Designing a nanobody against a MerR family regulator

The target is a MerR family transcriptional regulator from Pseudomonadota: MRIGELAEACDVSRDTLRFYEQRGLIAARRTANGYRDYPVEMVQLITYIKTAQRLGFSLGEISQHVGGLWQTSDPDQSVTQLLQDKLALIERRIDELQQLRSELLQRLTTTCPLRA

The starting nanobody, numbered sequentially rather than by an antibody scheme, is: QVQLQESGGGLVQAGGSLRLSCAVSGISFDYLQGYWYRQAPGKQRELVAIIANKRSTKYADSAKGRFTISRDNTKNTVYLQMDNLKPEDTAVYYCNANYGLFFYWGQGTQVTVSS

The two are predicted to dock like this:
Amino acid sequence: MRIGELAEACDVSRDTLRFYEQRGLIAARRTANGYRDYPVEMVQLITYIKTAQRLGFSLGEISQHVGGLWQTSDPDQSVTQLLQDKLALIERRIDELQQLRSELLQRLTTTCPLRA
Amino acid sequence: QVQLQESGGGLVQAGGSLRLSCAVSGISFDYLQGYWYRQAPGKQRELVAIIANKRSTKYADSAKGRFTISRDNTKNTVYLQMDNLKPEDTAVYYCNANYGLFFYWGQGTQVTVSS
């Protein structure tokens, strides 16, 4: 598929796709006419990258994590430790978001005279 | 516990049709991105079709015009309707889904298209 089709399918801008390509997260093939052509599998990969960025992962972290998910994994203790460290970070962020949610609910209840 | 359970595979004559189902449990279906892959003997697993949570669909070139991916949010199920089947469509078909940062795979269902 061409870059415009891919951007639409992933709900991202073309500039985002070019940025991912520049960072080595995705790769296009070139046709004889010089057009970029992307395999349809890139839709799943880009959707994953978008989700991971929204959750606060760096592109460097995503690149290492994604490389292990799509290929026969090499049993590497450093990859296991990276995943464990990221899990701990995620659990901490869940706790922070739950605390924020509680504070927002309390503020909305306190500032609404019809409910208070 | 997340489960993806495929069904609907089997033996079919060339030109025939099959409908594959992937029942999803253990996660919220509303935010799920659904995928069908296949793996023919001696070949790498390849993507066949994609359905987003907003029902946007994409297909591999080999599936366009013959296969239709759909979803039923009341049954938490992703479907692959396969029409005009050819012997080269013979493969194990796998349901795959994204939920957050995790990928989930079904066990696979065999589709065999006889000439």

All structures and binding effects here are computed, not measured, and may be mistaken.

Problem 1. The starting design is our first reference. Its K58, in CDR2, rests against target M1 and A9. What does K58V do?

Solution. The variant ranks higher and becomes the reference. V58 keeps target M1 and trades A9 for V40, while binder Q33 gains a hydrogen bond to target T47. A compact nonpolar side chain probably suits this hydrophobic patch better than a long, charged one.

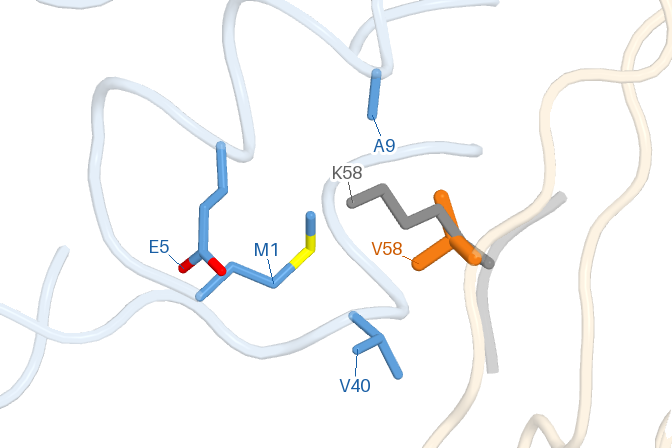
K58V beside target M1, E5, A9 and V40, with the old side chain gray, the new one orange and target residues blue. The close-ups each come from a single predicted structure, whose polar contacts are dashed; only those that persist from model to model count as bonds in the text.

Problem 2. Binder Q33, in CDR1, hydrogen-bonds to target T47. In CDR3, L101 nestles among target Y48, T51, A52, L55 and F57, and F103 meets target Q44, Y48 and W70. How do Q33N, L101F and F103E fare together?

Solution. They rank far lower, and the reference stays. The nanobody cannot be placed reliably, so no new contacts explain the loss. Crowding at 101 and charge at 103 are both plausible causes.

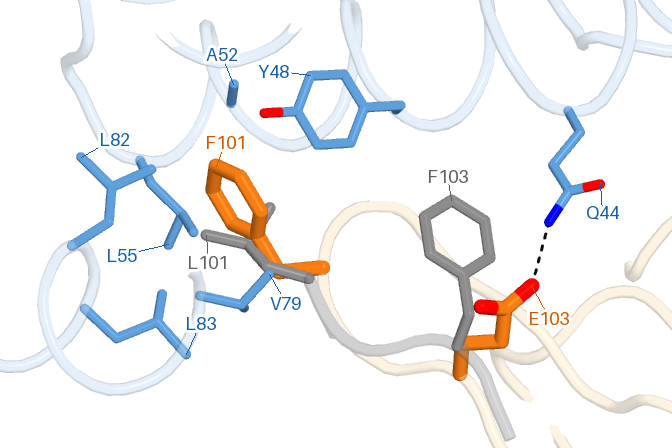
L101F and F103E with target residues including Q44, Y48, L55 and V79.

Problem 3. Binder I50, in CDR2, touches target V43, G100 grazes target T51, and the L101 backbone hydrogen-bonds to target Y48. What follows from I50N, G100L and L101Y?

Solution. The set is predicted to diminish binding sharply and is dropped. No dependable bound structure emerges. A polar group at 50, a stiffer loop or a bulky ring at 101 could each be responsible.

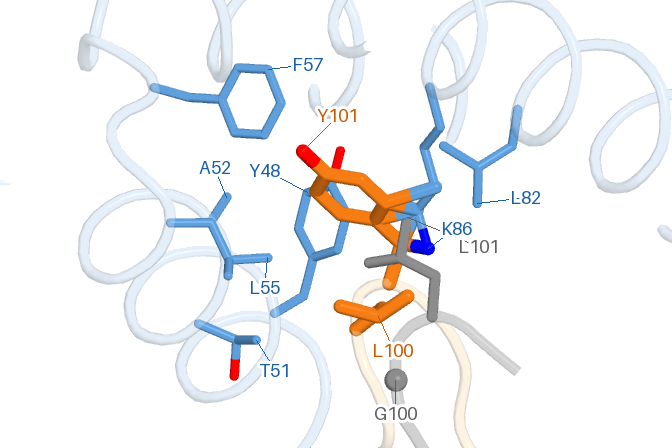
G100L and L101Y near target Y48, T51, A52, L55 and F57.

Problem 4. Binder L101 occupies the patch around target Y48, L55 and F57. What if the only replacement is L101K?

Solution. This variant ranks far lower, with no trustworthy placement, so leucine stays. Here the loss belongs to a single position. Lysine probably pays heavily to shed water on entering such nonpolar surroundings.

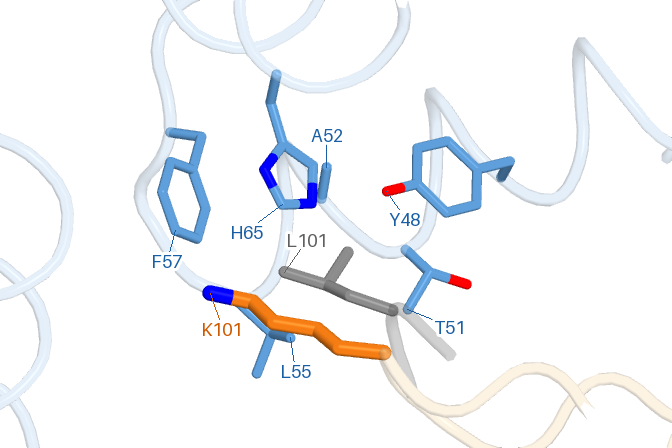
L101K laid onto the reference pose, with target Y48, T51, A52, L55, F57 and H65.

Problem 5. Binder Y35, in CDR1, leans on target Q44, and F103 lies against target Q44, Y48 and W70. Where does a design with Y35F and F103L rank?

Solution. It ranks lower and is set aside. F35 still meets target Q44, but L103 touches target L69 and W70, giving up Q44 and Y48. Binder Q33 also loses its hydrogen bond. The missing ring at 103 is a likely cause, though this trial does not isolate it.

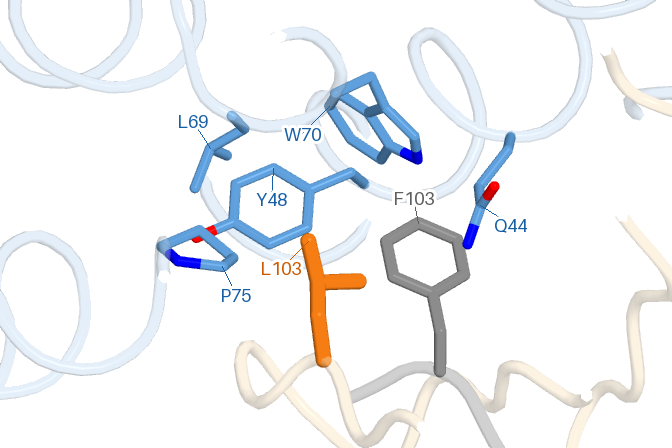
F103L among target Q44, Y48, L69, W70 and P75.

Problem 6. Binder Y35 and I50 cover target Q44 and V43 respectively, while F103 adjoins target Y48 and W70. What should we expect of Y35Q, I50Y and F103Y?

Solution. Predicted binding diminishes greatly, and the reference stands. Without a credible complex, we can only suspect lost packing at 35, crowding at 50 or a buried hydroxyl at 103.

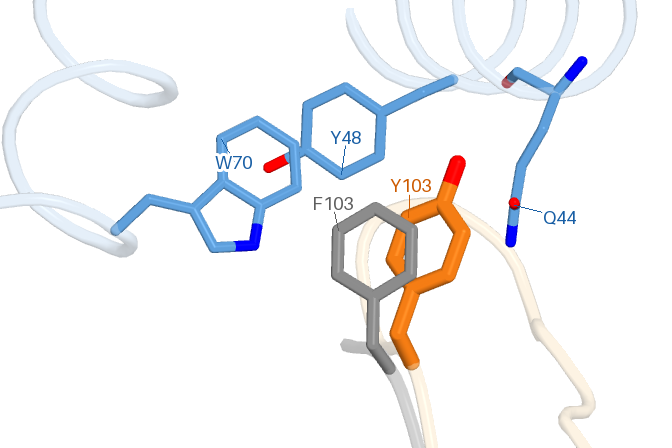
F103Y superimposed on the reference pose, beside target Q44, Y48 and W70.

Problem 7. The ring of binder F103 spans target Q44, Y48 and W70. How does F103S do alone?

Solution. It ranks lower, so phenylalanine is retained. S103 makes no lasting contact, and the backbone of binder L101 loses its hydrogen bond to target Y48. The ring seems both to supply packing and to steady the neighboring loop.

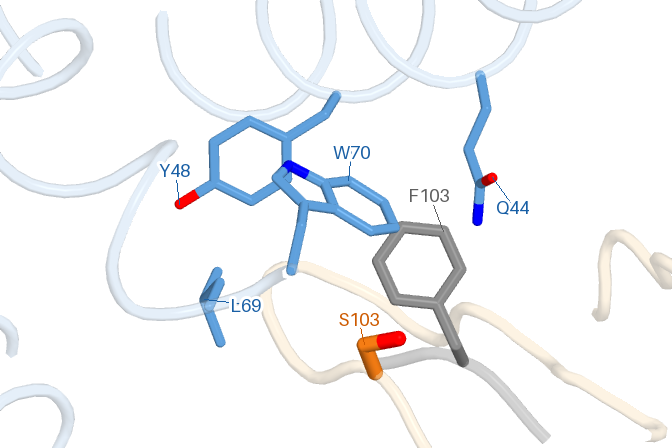
F103S with target Q44, Y48, L69 and W70.

Problem 8. The binder's own A52, in CDR2, has no persistent contact, while its N98, in CDR3, hydrogen-bonds to target Q44. What comes of A52L with N98D?

Solution. The pair is predicted to boost binding and joins the reference. L52 brushes target A9 and T47, and D98 only skims target Q44. Binder V58 gains target V43 and binder F102 gains target V79, although binder Q33 loses its hydrogen bond. The nanobody may settle into broader nonpolar packing, but neither replacement can be credited alone.

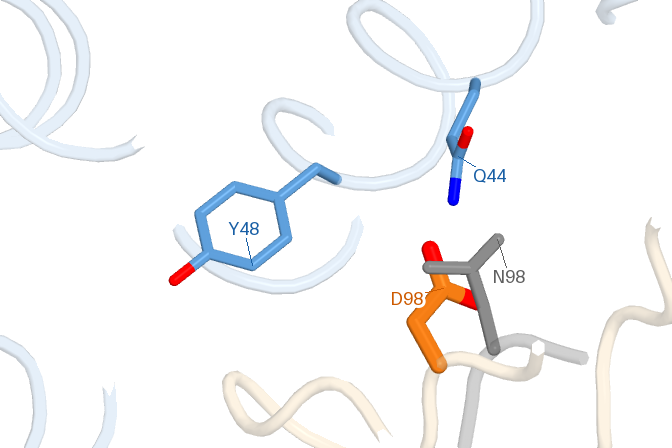
N98D next to target Q44 and Y48.

Problem 9. Binder Y35 contacts target Q44, L52 lightly touches target A9 and T47, and F102, in CDR3, sits on target D76 and V79. How does the design respond to Y35R, L52I and F102G?

Solution. It ranks far lower, and none is kept. The binding arrangement is too uncertain to explain why. Glycine removes a ring and may loosen CDR3, while arginine may fit poorly at 35.

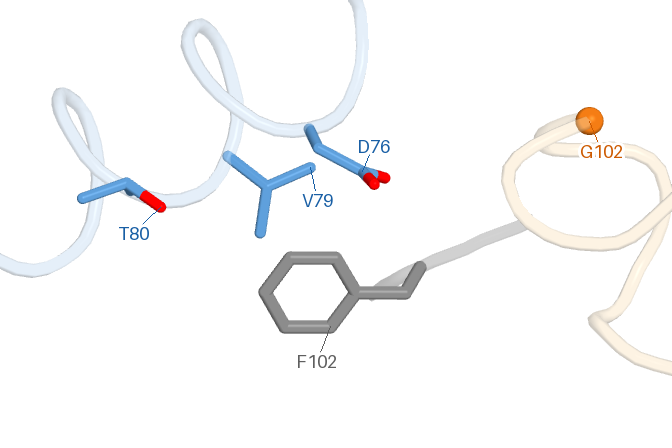
F102G laid onto the reference pose, near target D76, V79 and T80.

Problem 10. Binder L101 now reaches target V79 as well as Y48, T51, A52, L55 and F57. What is the effect of L101S?

Solution. Serine is predicted to diminish binding severely and is discarded. No reliable complex appears. Since a small polar residue fares badly here, as a long charged one does, the patch probably needs hydrophobic filling.

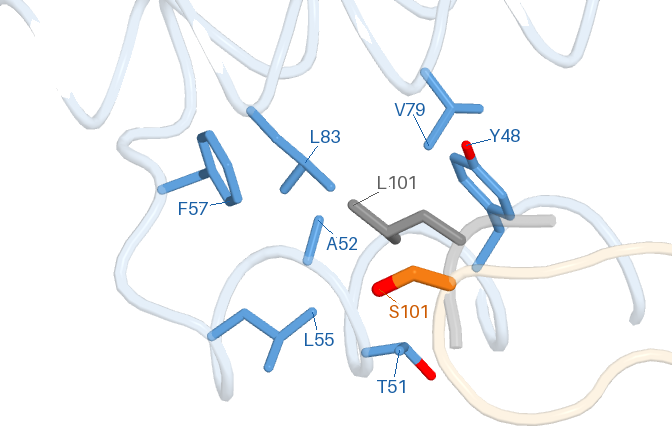
L101S overlaid on the reference pose, amid target residues including Y48, L55, F57 and V79.

Problem 11. Binder G100 just reaches target T51, and F102 rests on target D76 and V79. What happens with G100L and F102R?

Solution. The ranking is essentially unchanged, and so the reference stays. L100 meets target L55. R102 forms a salt bridge with target D76, hydrogen-bonds to its backbone and to T80, and still touches V79. The cost of stripping water from these polar groups may cancel their benefit, so added contacts need not raise predicted affinity.

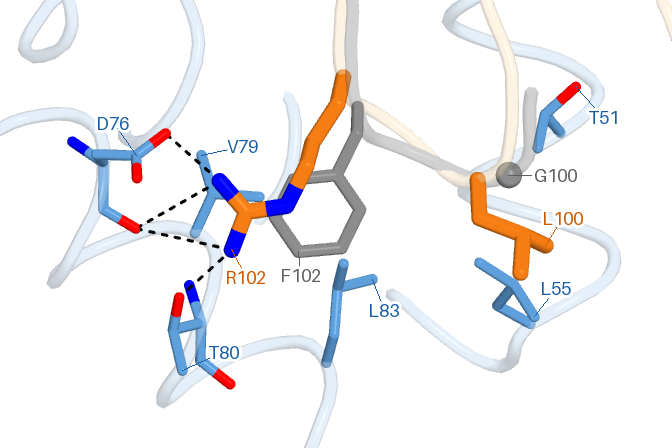
G100L and F102R with target T51, L55, D76, V79, T80 and L83.

Problem 12. Binder F29 and G34, in CDR1, have no stable target contact, and S56, in CDR2, grazes target A9. How do F29V, G34S and S56K compare with the reference?

Solution. They rank higher, and all are carried forward. K56 hydrogen-bonds to the backbone of target E8 and lies against A9, while V29 and S34 stay out of steady contact. Hydrogen bonds also appear from the backbone of binder L47 to target E41 and from binder D98 to target Q44, though V58 lets go of target V43. Lysine's reach is an appealing explanation, but the CDR1 replacements may help indirectly.

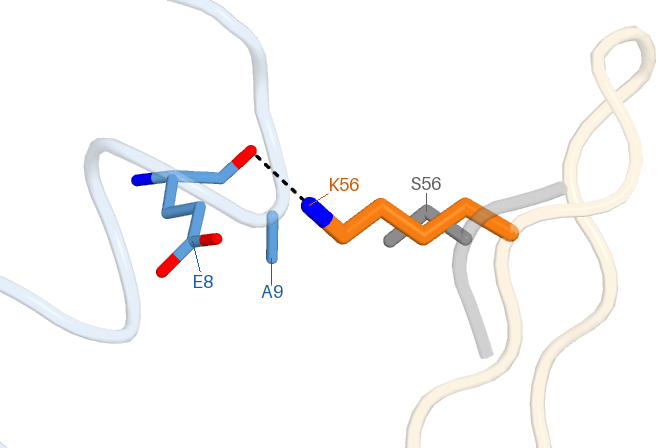
S56K alongside target E8 and A9.

Problem 13. Binder L101 is surrounded by target Y48, T51, A52, L55 and V79, and F103 by target Y48, L69 and W70. What do L101Y and F103V bring?

Solution. The design ranks far lower and is dropped. Y101 keeps the backbone hydrogen bond to target Y48, but its ring moves to target F57, H65, L69 and L83. V103 retains only target Y48, and binder F102 loses target D76 and V79. Tyrosine may be too large for leucine's place and valine too small for phenylalanine's, and packing gained elsewhere evidently does not compensate.

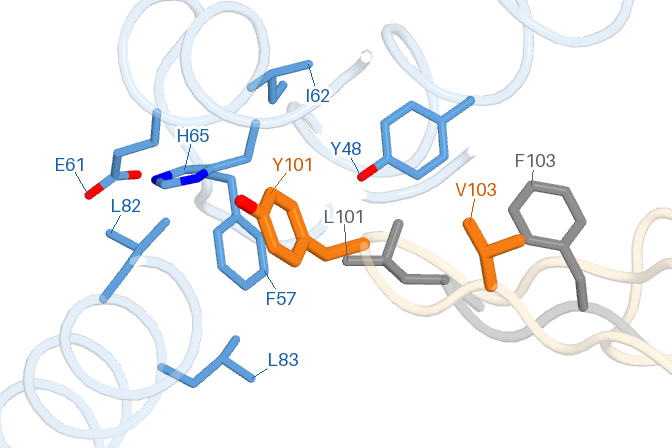
L101Y and F103V with target residues including Y48, F57, H65 and L83.

Problem 14. Binder Y35 abuts target Q44, L52 skims target A9 and T47, and F102 covers target D76, V79 and L83. Where do Y35D, L52Q and F102Y lead?

Solution. The variant ranks far below the reference, which stays. It has no convincing placement from which to read a cause. Swapping the ring at 35 for a charge is one suspect.

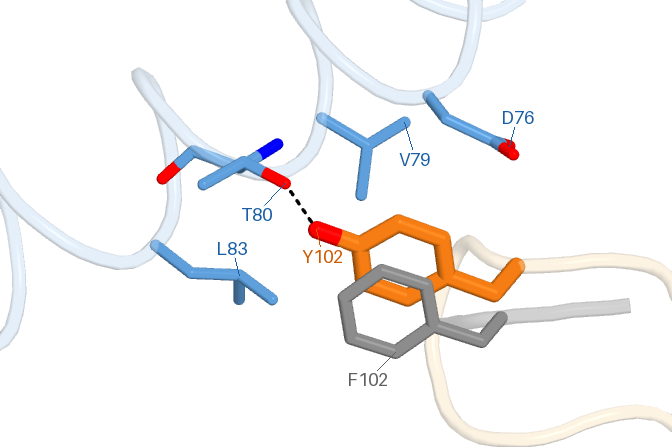
F102Y near target D76, V79, T80 and L83.

Problem 15. Binder N96, in CDR3, hydrogen-bonds to target Q44, and F102 lies across target D76, V79 and L83. What about N96Y with F102L?

Solution. Together they diminish predicted binding greatly, and neither is adopted. Y96 still hydrogen-bonds to target Q44 and presses against it, while L102 keeps only target L83. Binder L47, D98 and L101 lose their hydrogen bonds to the target. The larger residue at 96 may shift the interface, at a cost that new packing on target V43 and a salt bridge from binder K54 to target D11 do not repay. Lost packing at 102 could also matter.

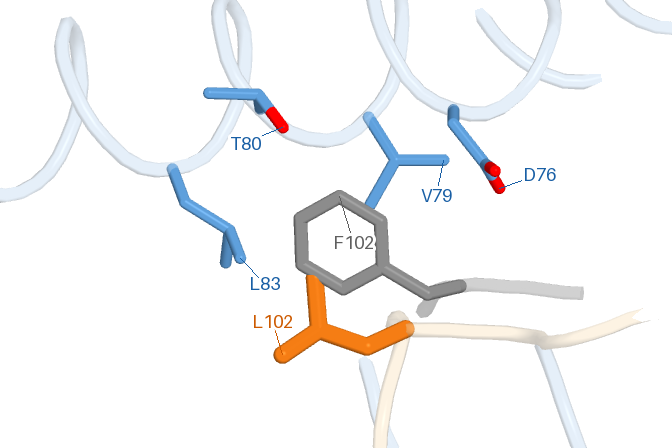
F102L beside target D76, V79, T80 and L83.

Problem 16. Binder Y35 sits against target Q44. What does Y35F do by itself?

Solution. It ranks about level, and the reference keeps tyrosine. F35 still meets target Q44, although binder Q33 leaves target T47 and binder D98 loses its hydrogen bond. The hydroxyl appears dispensable, which points toward F103L as the cause of the loss in trial 5, albeit against a different reference.

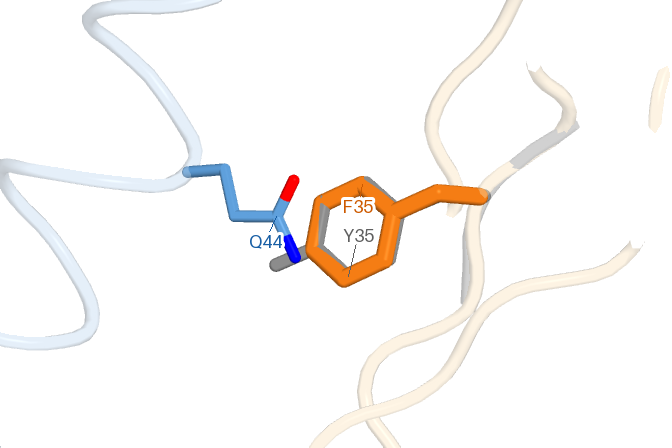
Y35F next to target Q44.

Problem 17. Binder Y59, in CDR2, makes only glancing contact with target V40. How does Y59I fare?

Solution. Predicted binding hardly moves, and the replacement is not kept. I59 has no lasting contact, and binder D98 loses its hydrogen bond to target Q44. Both interactions probably contribute little.

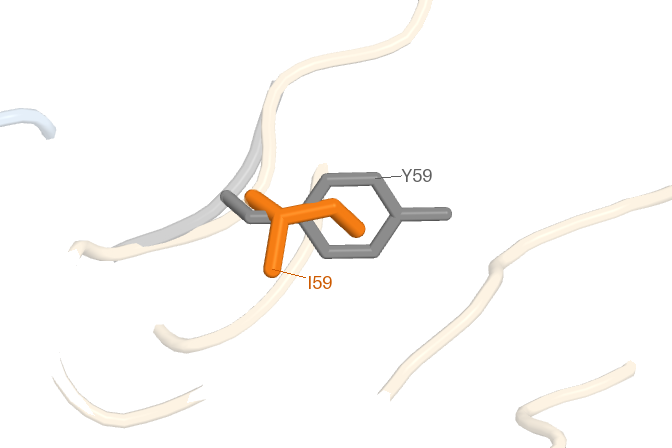
Y59I, with no target residue close enough to be drawn.

The best design is the reference from trial 12, carrying F29V, G34S, A52L, S56K, K58V and N98D. It ranks far higher than the start, and its interface is predicted with moderate confidence.

Its sequence is: QVQLQESGGGLVQAGGSLRLSCAVSGISVDYLQSYWYRQAPGKQRELVAIILNKRKTVYADSAKGRFTISRDNTKNTVYLQMDNLKPEDTAVYYCNADYGLFFYWGQGTQVTVSS

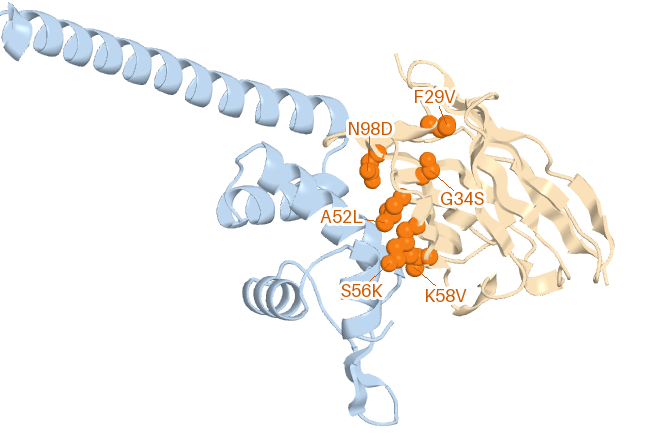
The whole final complex, with the target pale blue, the binder pale orange and side chains that differ from the start as orange spheres.

What, then, does this target want? The predictions favor a hydrophobic CDR3, with leucine at 101 filling the patch around target Y48 and L55, and phenylalanine at 103 against target Y48, L69 and W70. Binder F102 extends this surface over target V79 and L83, though arginine is tolerated there alongside G100L. Around target Q44, the favored binder offers a tyrosine or phenylalanine ring at 35 and hydrogen bonds from framework Y37, N96 and, less critically, D98.

Nonpolar binder L47, I50 and V58 cover target V40, V43 and M1, with valine at 58 the only gain traced to a single replacement. Binder L52 and K56 are favored as parts of groups. The predictions argue against lysine or serine at 101 and serine at 103. Less directly, because other replacements come with them, they also disfavor aromatic rings at 101, aliphatic residues at 103, bulk at 96, and giving up the ring at 35 for a polar or charged side chain.